# Mutational analysis of a nanobody designed against FlaG

The target is the flagellar biosynthesis protein FlaG from an unclassified Thermofilum.

Target sequence: MLAYIWIIGYQGTLTQQASAQQLQERIKIEAVGYSGTNLDVYIRNIGDIQVTIDAVYVINPDGSVNNYVSSLGATLTPGQMGTIQVSGVTLTAGNTYVVKVVTAKGTEATYTWTYRT

Starting nanobody, numbered sequentially along the chain: QVQLVESGGGLVQPGGSLRLSCAASGIIDSSDSVGWYRQAPGKQRELVARSFSSRVTIYADSVKGRFTISRDNDKSTVYLQMNSLKPEDTAVYYCNIERLGLWSSYEDDSWGQGTQVTVSS

Computed backbone of the complex, before any changes:
Amino acid sequence: MLAYIWIIGYQGTLTQQASAQQLQERIKIEAVGYSGTNLDVYIRNIGDIQVTIDAVYVINPDGSVNNYVSSLGATLTPGQMGTIQVSGVTLTAGNTYVVKVVTAKGTEATYTWTYRT
Amino acid sequence: QVQLVESGGGLVQPGGSLRLSCAASGIIDSSDSVGWYRQAPGKQRELVARSFSSRVTIYADSVKGRFTISRDNDKSTVYLQMNSLKPEDTAVYYCNIERLGLWSSYEDDSWGQGTQVTVSS
């Protein structure tokens, strides 16, 4: 009886560990490009499962939000790259900005750069 | 399906220059992402340069200031100008194109067969 219960519990634990590792989202912001009004953000799914991009924030040096887009529903399969445009972005040369990308499941990636002309 | 053919590799002395070309069988749009990767024996393939659009480009730290990616979309050709070559640049160089598809996602990942670059005295 006890050995039977132990085996079932042990097998369940191993299955959960393997499933959790396979379900880990991994995303990378590969580049940003600024046109003077729009910021193009290039995002790659570097993980092994599909991700859904929900939001992209552009953050000022003082931590306030410059602008953002949300409720995107943009899916990326493993290895796939996508581009997300944030419009109405005003950047000042010499300042350091942060882009934050958030998935539907809450995974975050950030990219910090100093804007130069 | 786009076919890619790299050329311009060869043997060169340290400090020398080479220009790699990648001819595509189809049209390259200005919104397509194009890149050069390299793989040395026993190592993983690594990014050398990528042009995400005609205005947005990144380089590996090891090649910044020495290599320049460019493209001529009218000729469906991608270039890699390599200056101040070093023995550590010895590798097979691969061209890659990712096409912008629907919903701003990139599709149709295409690779060339590679061109050998050897830097030695």

All structures and binding effects here are computed estimates that await experimental confirmation.

(1) Phe52Thr/Arg55Tyr alters CDR2 of the nanobody, where Phe52 rests against target Glu30, Ala31, Tyr42 and Met81, and Arg55 grazes target Ser35. Predicted engagement of the target wanes sharply, and the starting design remains the baseline. The variant cannot be placed reliably on FlaG. Threonine is probably too small to cover the surface beneath the ring, although the mutation at 55 may contribute.

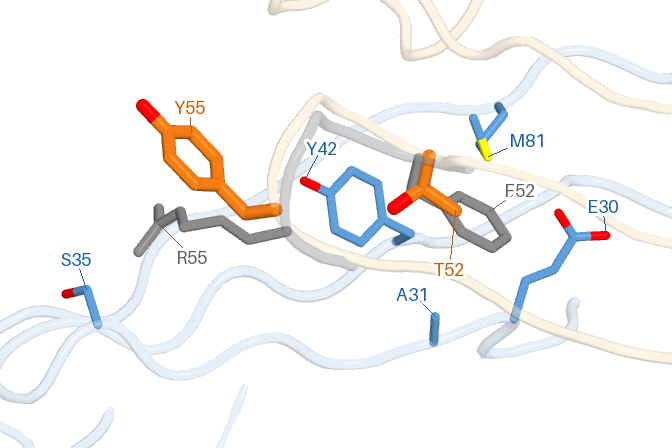
Phe52Thr/Arg55Tyr overlaid on the earlier pose near target Glu30, Ala31, Ser35, Tyr42 and Met81, with old side chains gray, new ones orange and target residues blue. Each close-up shows one of several predicted models, with close polar atoms joined by dashes; the text follows the consensus of the predictions, so the two can differ.

(2) Leu102Phe/Trp103Gly replaces two CDR3 residues that have no steady contact with the target. It is likely an improvement and becomes the baseline. The pose shifts, seating Phe102 against target Ala74, Thr75, Leu76, Gly82, Thr83 and Ile84, while the Gly103 backbone hydrogen-bonds to target Gln80 and the Thr75 backbone. Nanobody Leu100 gains packing on target Tyr42 and Met81, and Gly101 bonds to target Gln80. Nanobody Ser104 releases target Thr83, and Tyr106 leaves target Tyr42. Glycine plausibly lets the loop approach the strands while the ring covers a largely nonpolar patch.

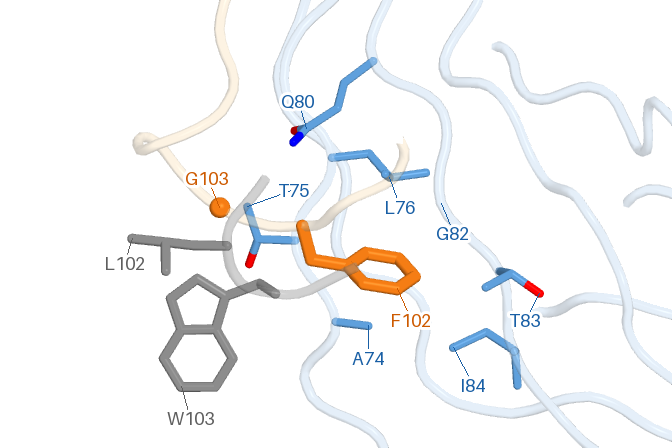
Leu102Phe/Trp103Gly near target Ala74 to Leu76, Gln80 and Gly82 to Ile84, with the old binder overlaid on the new pose.

(3) Ser33Asn/Gly101Ser changes a CDR1 serine that brushes target Met81 and a CDR3 glycine whose backbone bonds to target Gln80 and the Met81 backbone. With this pair, predicted binding weakens greatly, and the baseline stands. No dependable complex emerges. The closely bonded loop may favor glycine at 101, but Asn33 could also be responsible.

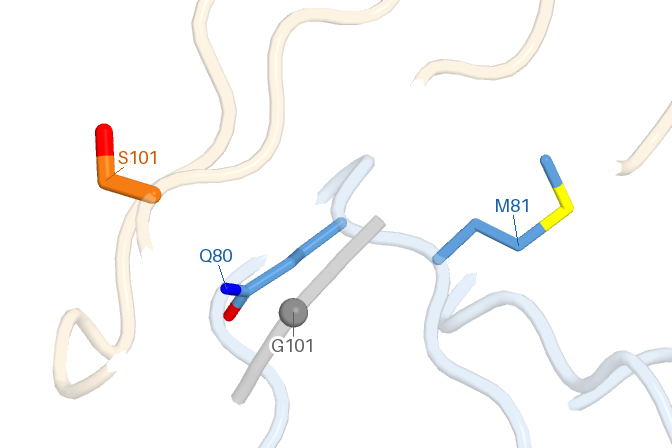
Gly101Ser overlaid on the earlier pose beside target Gln80 and Met81.

(4) Arg55Pro/Glu98Phe removes the packing of Arg55 on target Ser35 and replaces CDR3 Glu98, which forms a salt bridge with target Arg44 and touches Met81. Relative to the baseline, it greatly lowers predicted affinity and is dropped. The binding mode is uncertain. Phenylalanine cannot balance the charge of target Arg44, and proline may distort CDR2.

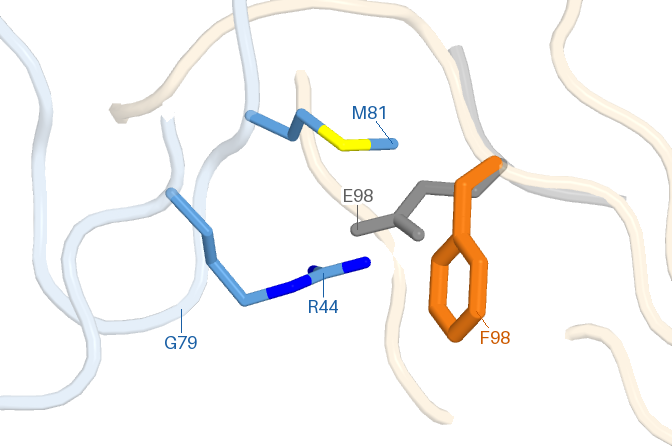
Glu98Phe overlaid on the earlier pose near target Arg44, Gly79 and Met81.

(5) Asp32Tyr/Glu107Tyr exchanges acidic residues in CDR1 and CDR3, neither in regular contact with the target. Modelled engagement intensifies, and both mutations are carried forward. Tyr107 lies against target Gly79 and Gln80, whereas Tyr32 finds no stable partner. A flat ring suits the exposed backbone around a glycine and may add buried surface, though the removal of negative charge could also matter.

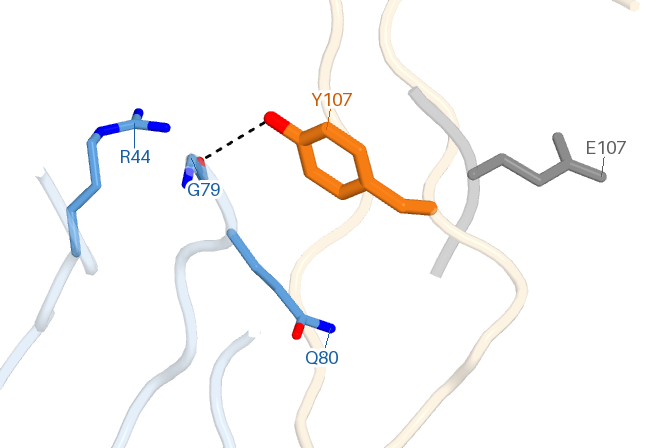
Glu107Tyr with target Arg44, Gly79 and Gln80.

(6) Phe52Tyr/Tyr107Pro adds a hydroxyl to the ring on target Glu30, Ala31, Tyr42 and Met81, and removes the ring on target Gly79 and Gln80. It is likely a wash, so the baseline is kept. Tyr52 retains the packing and hydrogen-bonds to target Glu30, while Pro107 makes no lasting contact. Nanobody Val56 and Ile58 gain contacts with target Val32 and Ala31, respectively. Gains in CDR2 may offset a loss in CDR3, or both mutations may matter little.

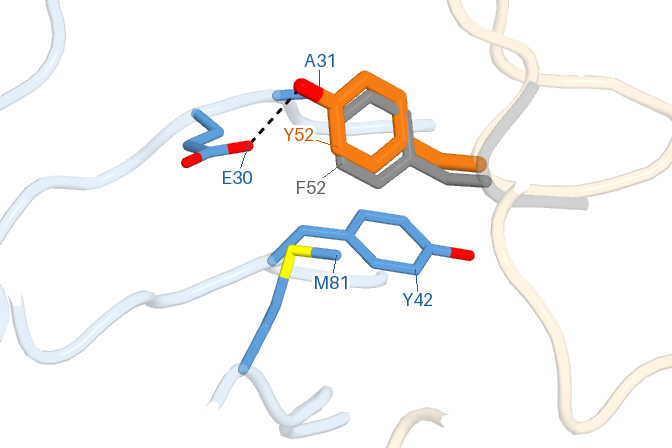
Phe52Tyr with target Glu30, Ala31, Tyr42 and Met81.

(7) Ser53Asn/Val56Ile enlarges two CDR2 residues at target Tyr42, which Ser53 touches lightly and Val56 packs against. With these mutations, computed binding weakens, and neither is retained. Asn53 hydrogen-bonds to target Tyr42, Ile56 reaches target Gly33 as well as Tyr42, and nanobody Arg55 bonds to the backbone of target Tyr34. These added contacts do not explain the decline.

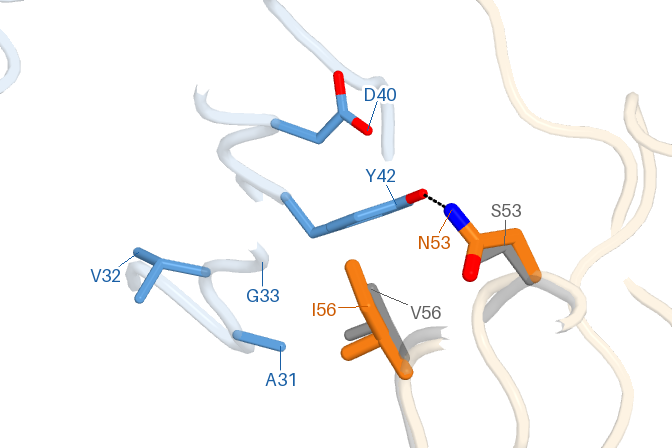
Ser53Asn/Val56Ile with target Ala31, Val32, Gly33, Asp40 and Tyr42.

(8) Ser104Pro/Asp108Tyr alters CDR3, where Ser104 only skims target Gln80 and Asp108 has no steady partner. Against the baseline, it raises predicted affinity and is adopted. Pro104 packs on Thr77 in a target loop, and the backbone bond from nanobody Gly103 to target Gln80 reappears. Tyr108 has no consistent contact. Proline may stiffen CDR3 in its bound shape, although its effect is not separated from that of Tyr108.

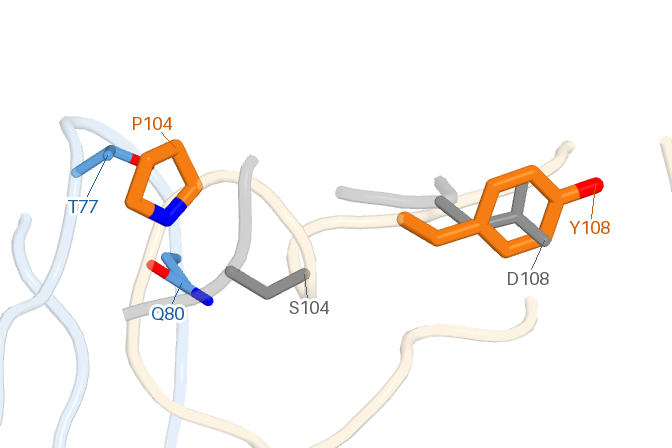
Ser104Pro/Asp108Tyr with target Thr77 and Gln80.

(9) Ser31Lys/Ser105Glu/Asp109Thr changes one CDR1 and two CDR3 residues, all without stable target contacts. Predicted engagement intensifies, making this variant the baseline. The replacements also lack stable contacts, so the interface offers no direct explanation. An effect on loop conformation or overall charge is possible.

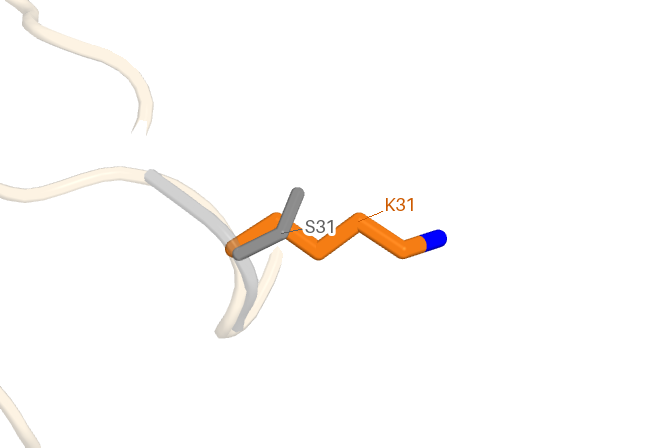
Ser31Lys, with no target residue close enough to be drawn.

(10) Phe52Ile/Phe102Leu substitutes aliphatic side chains for the rings on the target's Tyr42/Met81 surface and its Ala74/Leu76/Ile84 patch. It is likely a major setback and is discarded. Ile52 keeps target Tyr42 and Met81 but loses Glu30 and Ala31, and Leu102 reaches only target Ala74 and Leu76. Nanobody Val56 leaves target Val32, Leu100 leaves target Tyr42, and Gly101 loses its backbone bond to target Met81. Hydrophobicity alone appears insufficient without the breadth of a ring, though the cost cannot be divided between the sites.

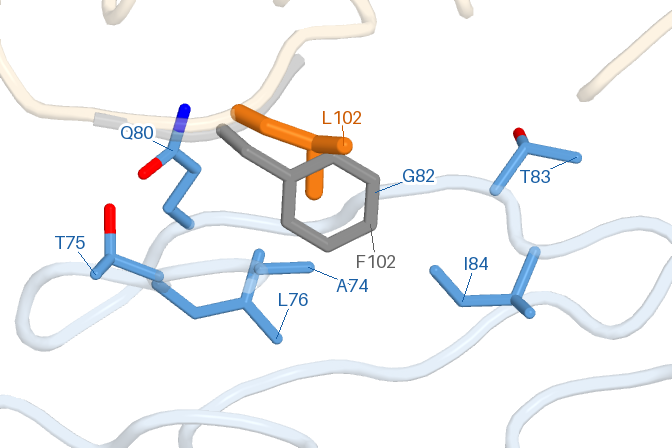
Phe102Leu with target Ala74 to Leu76, Gln80 and Gly82 to Ile84.

(11) Ile58Arg/Glu98Met replaces a CDR2 residue at the fringe of target Glu30 and Ala31, along with the salt-bridge partner of target Arg44. With this pair, modelled binding weakens markedly, leaving the baseline unchanged. The pose moves, and Met98 packs on target Arg44 and Met81 without pairing the charge. Arg58 bonds to the backbone of target Glu30 but approaches the positive target Lys28. Nanobody Val56 leaves target Val32, and Arg50 moves away from the like-charged target Arg44. The lost salt bridge and new repulsion probably outweigh that relief.

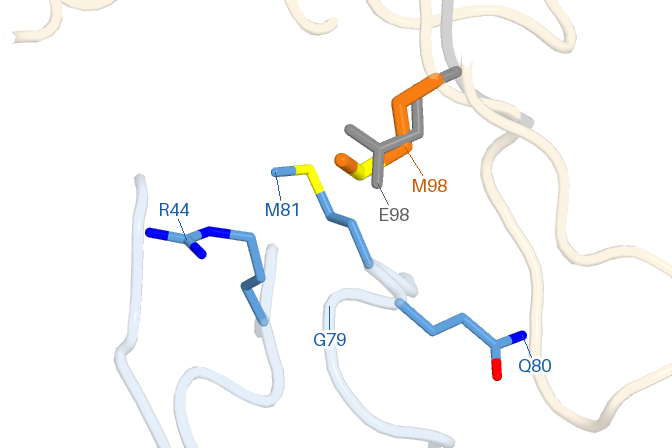
Glu98Met with target Arg44, Gly79, Gln80 and Met81.

(12) Arg50Asn/Leu100Ile/Gly101Arg changes the CDR2 arginine near target Arg44, the leucine on target Tyr42 and Met81, and the glycine bonded to target Gln80 and Met81. Compared with the baseline, it lowers predicted affinity substantially and is not kept. Asn50 makes no steady contact, Ile100 adds target Gly82 and Thr83, and Arg101 preserves the backbone bonds. However, nanobody Val56 and Pro104 lose target Val32 and Thr77, respectively. The altered CDR3 may sit less comfortably, but the contacts identify no single cause.

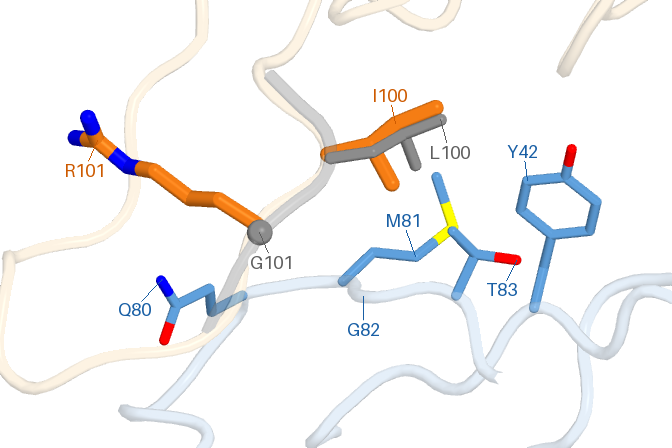
Leu100Ile/Gly101Arg with target Tyr42 and Gln80 to Thr83.

(13) Ser33Ala/Gly103Ser alters the serine at the edge of target Met81 and the glycine whose backbone bonds to target Thr75 and Gln80. Computed engagement wanes steeply, and the baseline is retained. Ala33 still brushes target Met81, but Ser103 loses its hydrogen bonds and only grazes target Gln80. A salt bridge from nanobody Arg50 to target Glu30 and a bond from Tyr107 to the target Gly79 backbone do not compensate. Even a small side chain at 103 may disturb a backbone geometry that glycine allows.

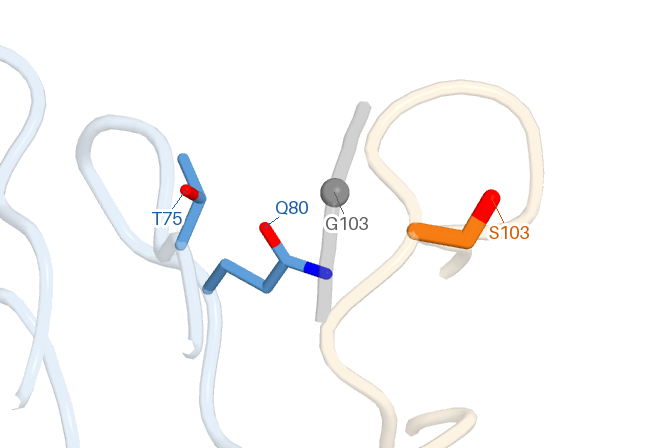
Gly103Ser with target Thr75 and Gln80.

(14) Phe52Glu/Gly101Glu introduces acids in place of the ring on target Glu30, Ala31, Tyr42 and Met81 and the glycine bonded to target Gln80 and Met81. It is likely a severe setback and is set aside. No trustworthy pose is obtained. Glu52 would place a charge on a mostly nonpolar surface beside the acidic target Glu30, and the loss of glycine may compound the problem.

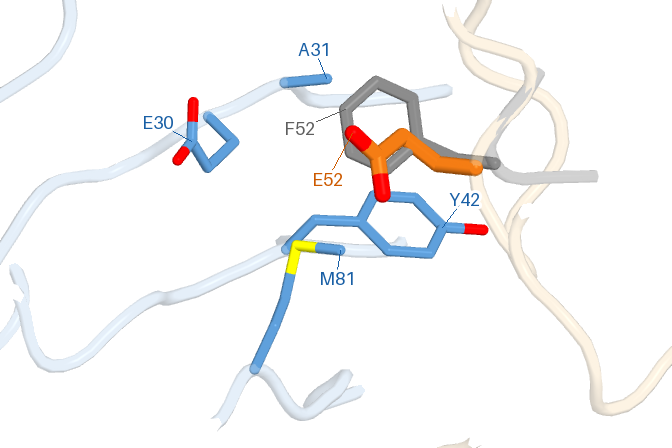
Phe52Glu overlaid on the earlier pose near target Glu30, Ala31, Tyr42 and Met81.

(15) Glu98Asp/Phe102Trp/Tyr107Gly shortens the partner of target Arg44, enlarges the ring on the target's Leu76/Ile84 patch and removes the ring on target Gly79 and Gln80. With these mutations, predicted binding weakens greatly, and the baseline stays. Asp98 keeps the salt bridge and touches target Met81. Trp102 covers most of the patch, gaining target Ile53 but losing Thr75. Gly107 scarcely meets target Gln80, and nanobody Val56 leaves target Val32. Because variant 6 tolerates losing Tyr107, that lost packing may not be the whole cause, and the shorter acid, bulkier ring or more flexible loop could each contribute.

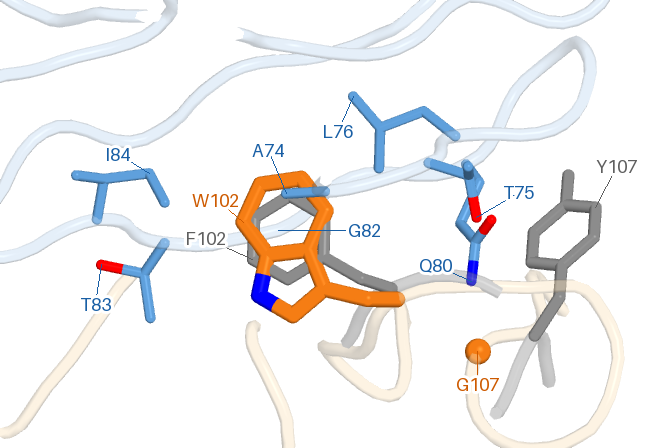
Phe102Trp/Tyr107Gly with target Ala74 to Leu76, Gln80 and Gly82 to Ile84.

(16) Val56Ser/Gly103Lys replaces the valine on target Val32 and Tyr42 and the glycine bonded to target Thr75 and Gln80. Against the baseline, it sharply lowers expected affinity and is dropped. Ser56 trades its packing for a hydrogen bond to the target Val32 backbone, and nanobody Tyr107 makes a similar trade at target Gly79. Lys103, like Ser103, loses the backbone bonds and only skims target Gln80. The shared loss suggests a need for glycine, although Ser56 may add to the cost.

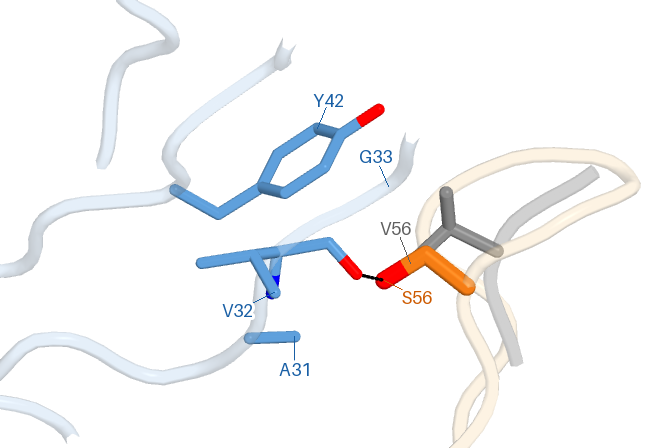
Val56Ser with target Ala31, Val32, Gly33 and Tyr42.

(17) Ile58Tyr/Phe102Val changes the isoleucine bordering target Glu30 and Ala31 and the ring spanning the target's Leu76/Ile84 patch. Predicted engagement wanes strongly, and the baseline holds. Tyr58 has no persistent contact, Val102 touches only target Ala74 and Leu76, and nanobody Gly101 loses its backbone bond to target Met81. The same CDR3 losses accompany Leu102 in variant 10, suggesting that the ring also helps hold the neighboring backbone against the target.

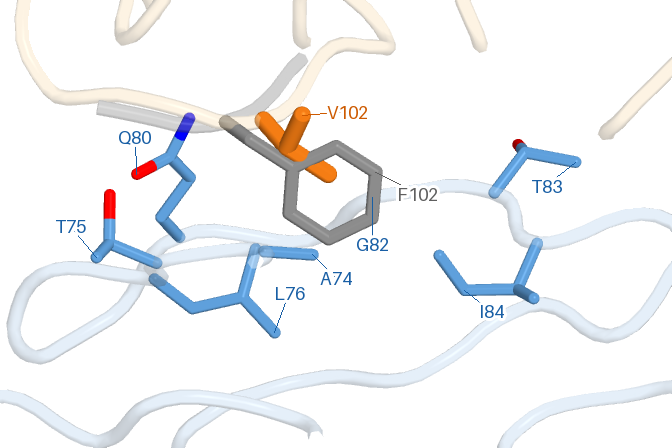
Phe102Val with target Ala74 to Leu76, Gln80 and Gly82 to Ile84.

The best design is variant 9, which carries Ser31Lys/Asp32Tyr/Leu102Phe/Trp103Gly/Ser104Pro/Ser105Glu/Glu107Tyr/Asp108Tyr/Asp109Thr. It is predicted to bind far better than the starting nanobody, and its interface is modelled with confidence.

Final sequence: QVQLVESGGGLVQPGGSLRLSCAASGIIDSKYSVGWYRQAPGKQRELVARSFSSRVTIYADSVKGRFTISRDNDKSTVYLQMNSLKPEDTAVYYCNIERLGFGPEYYYTSWGQGTQVTVSS

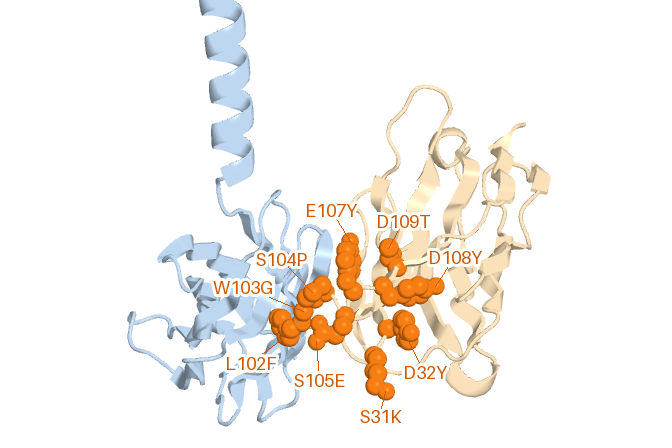
The final complex, with the target pale blue, the binder pale orange and side chains that differ from the start as orange spheres.

Every variant combines mutations, so preferences at single positions are inferences. On this target, the predictions favor two aromatic anchors: nanobody Phe102 across target Ala74 to Leu76 and Gly82 to Ile84, and Phe52, or possibly tyrosine, over target Glu30, Ala31, Tyr42 and Met81. Glycines at 101 and 103 let the CDR3 backbone bond to target Thr75, Gln80 and Met81, and Glu98 pairs with target Arg44. Nonpolar Val56 and Leu100 add packing around target Tyr42. At the rim, Pro104 meets target Thr77, and the seemingly less critical Tyr107 covers target Gly79 and Gln80.

The predictions disfavor variants with smaller or charged residues in place of either anchor, a side chain at 101 or 103, an uncharged residue at 98, or a positive charge near target Lys28. Tryptophan at 102 and aspartate at 98 keep most contacts but show no benefit in the combination tried. Extra peripheral hydrogen bonds do not rescue predicted binding when the central packing or backbone pairing is lost.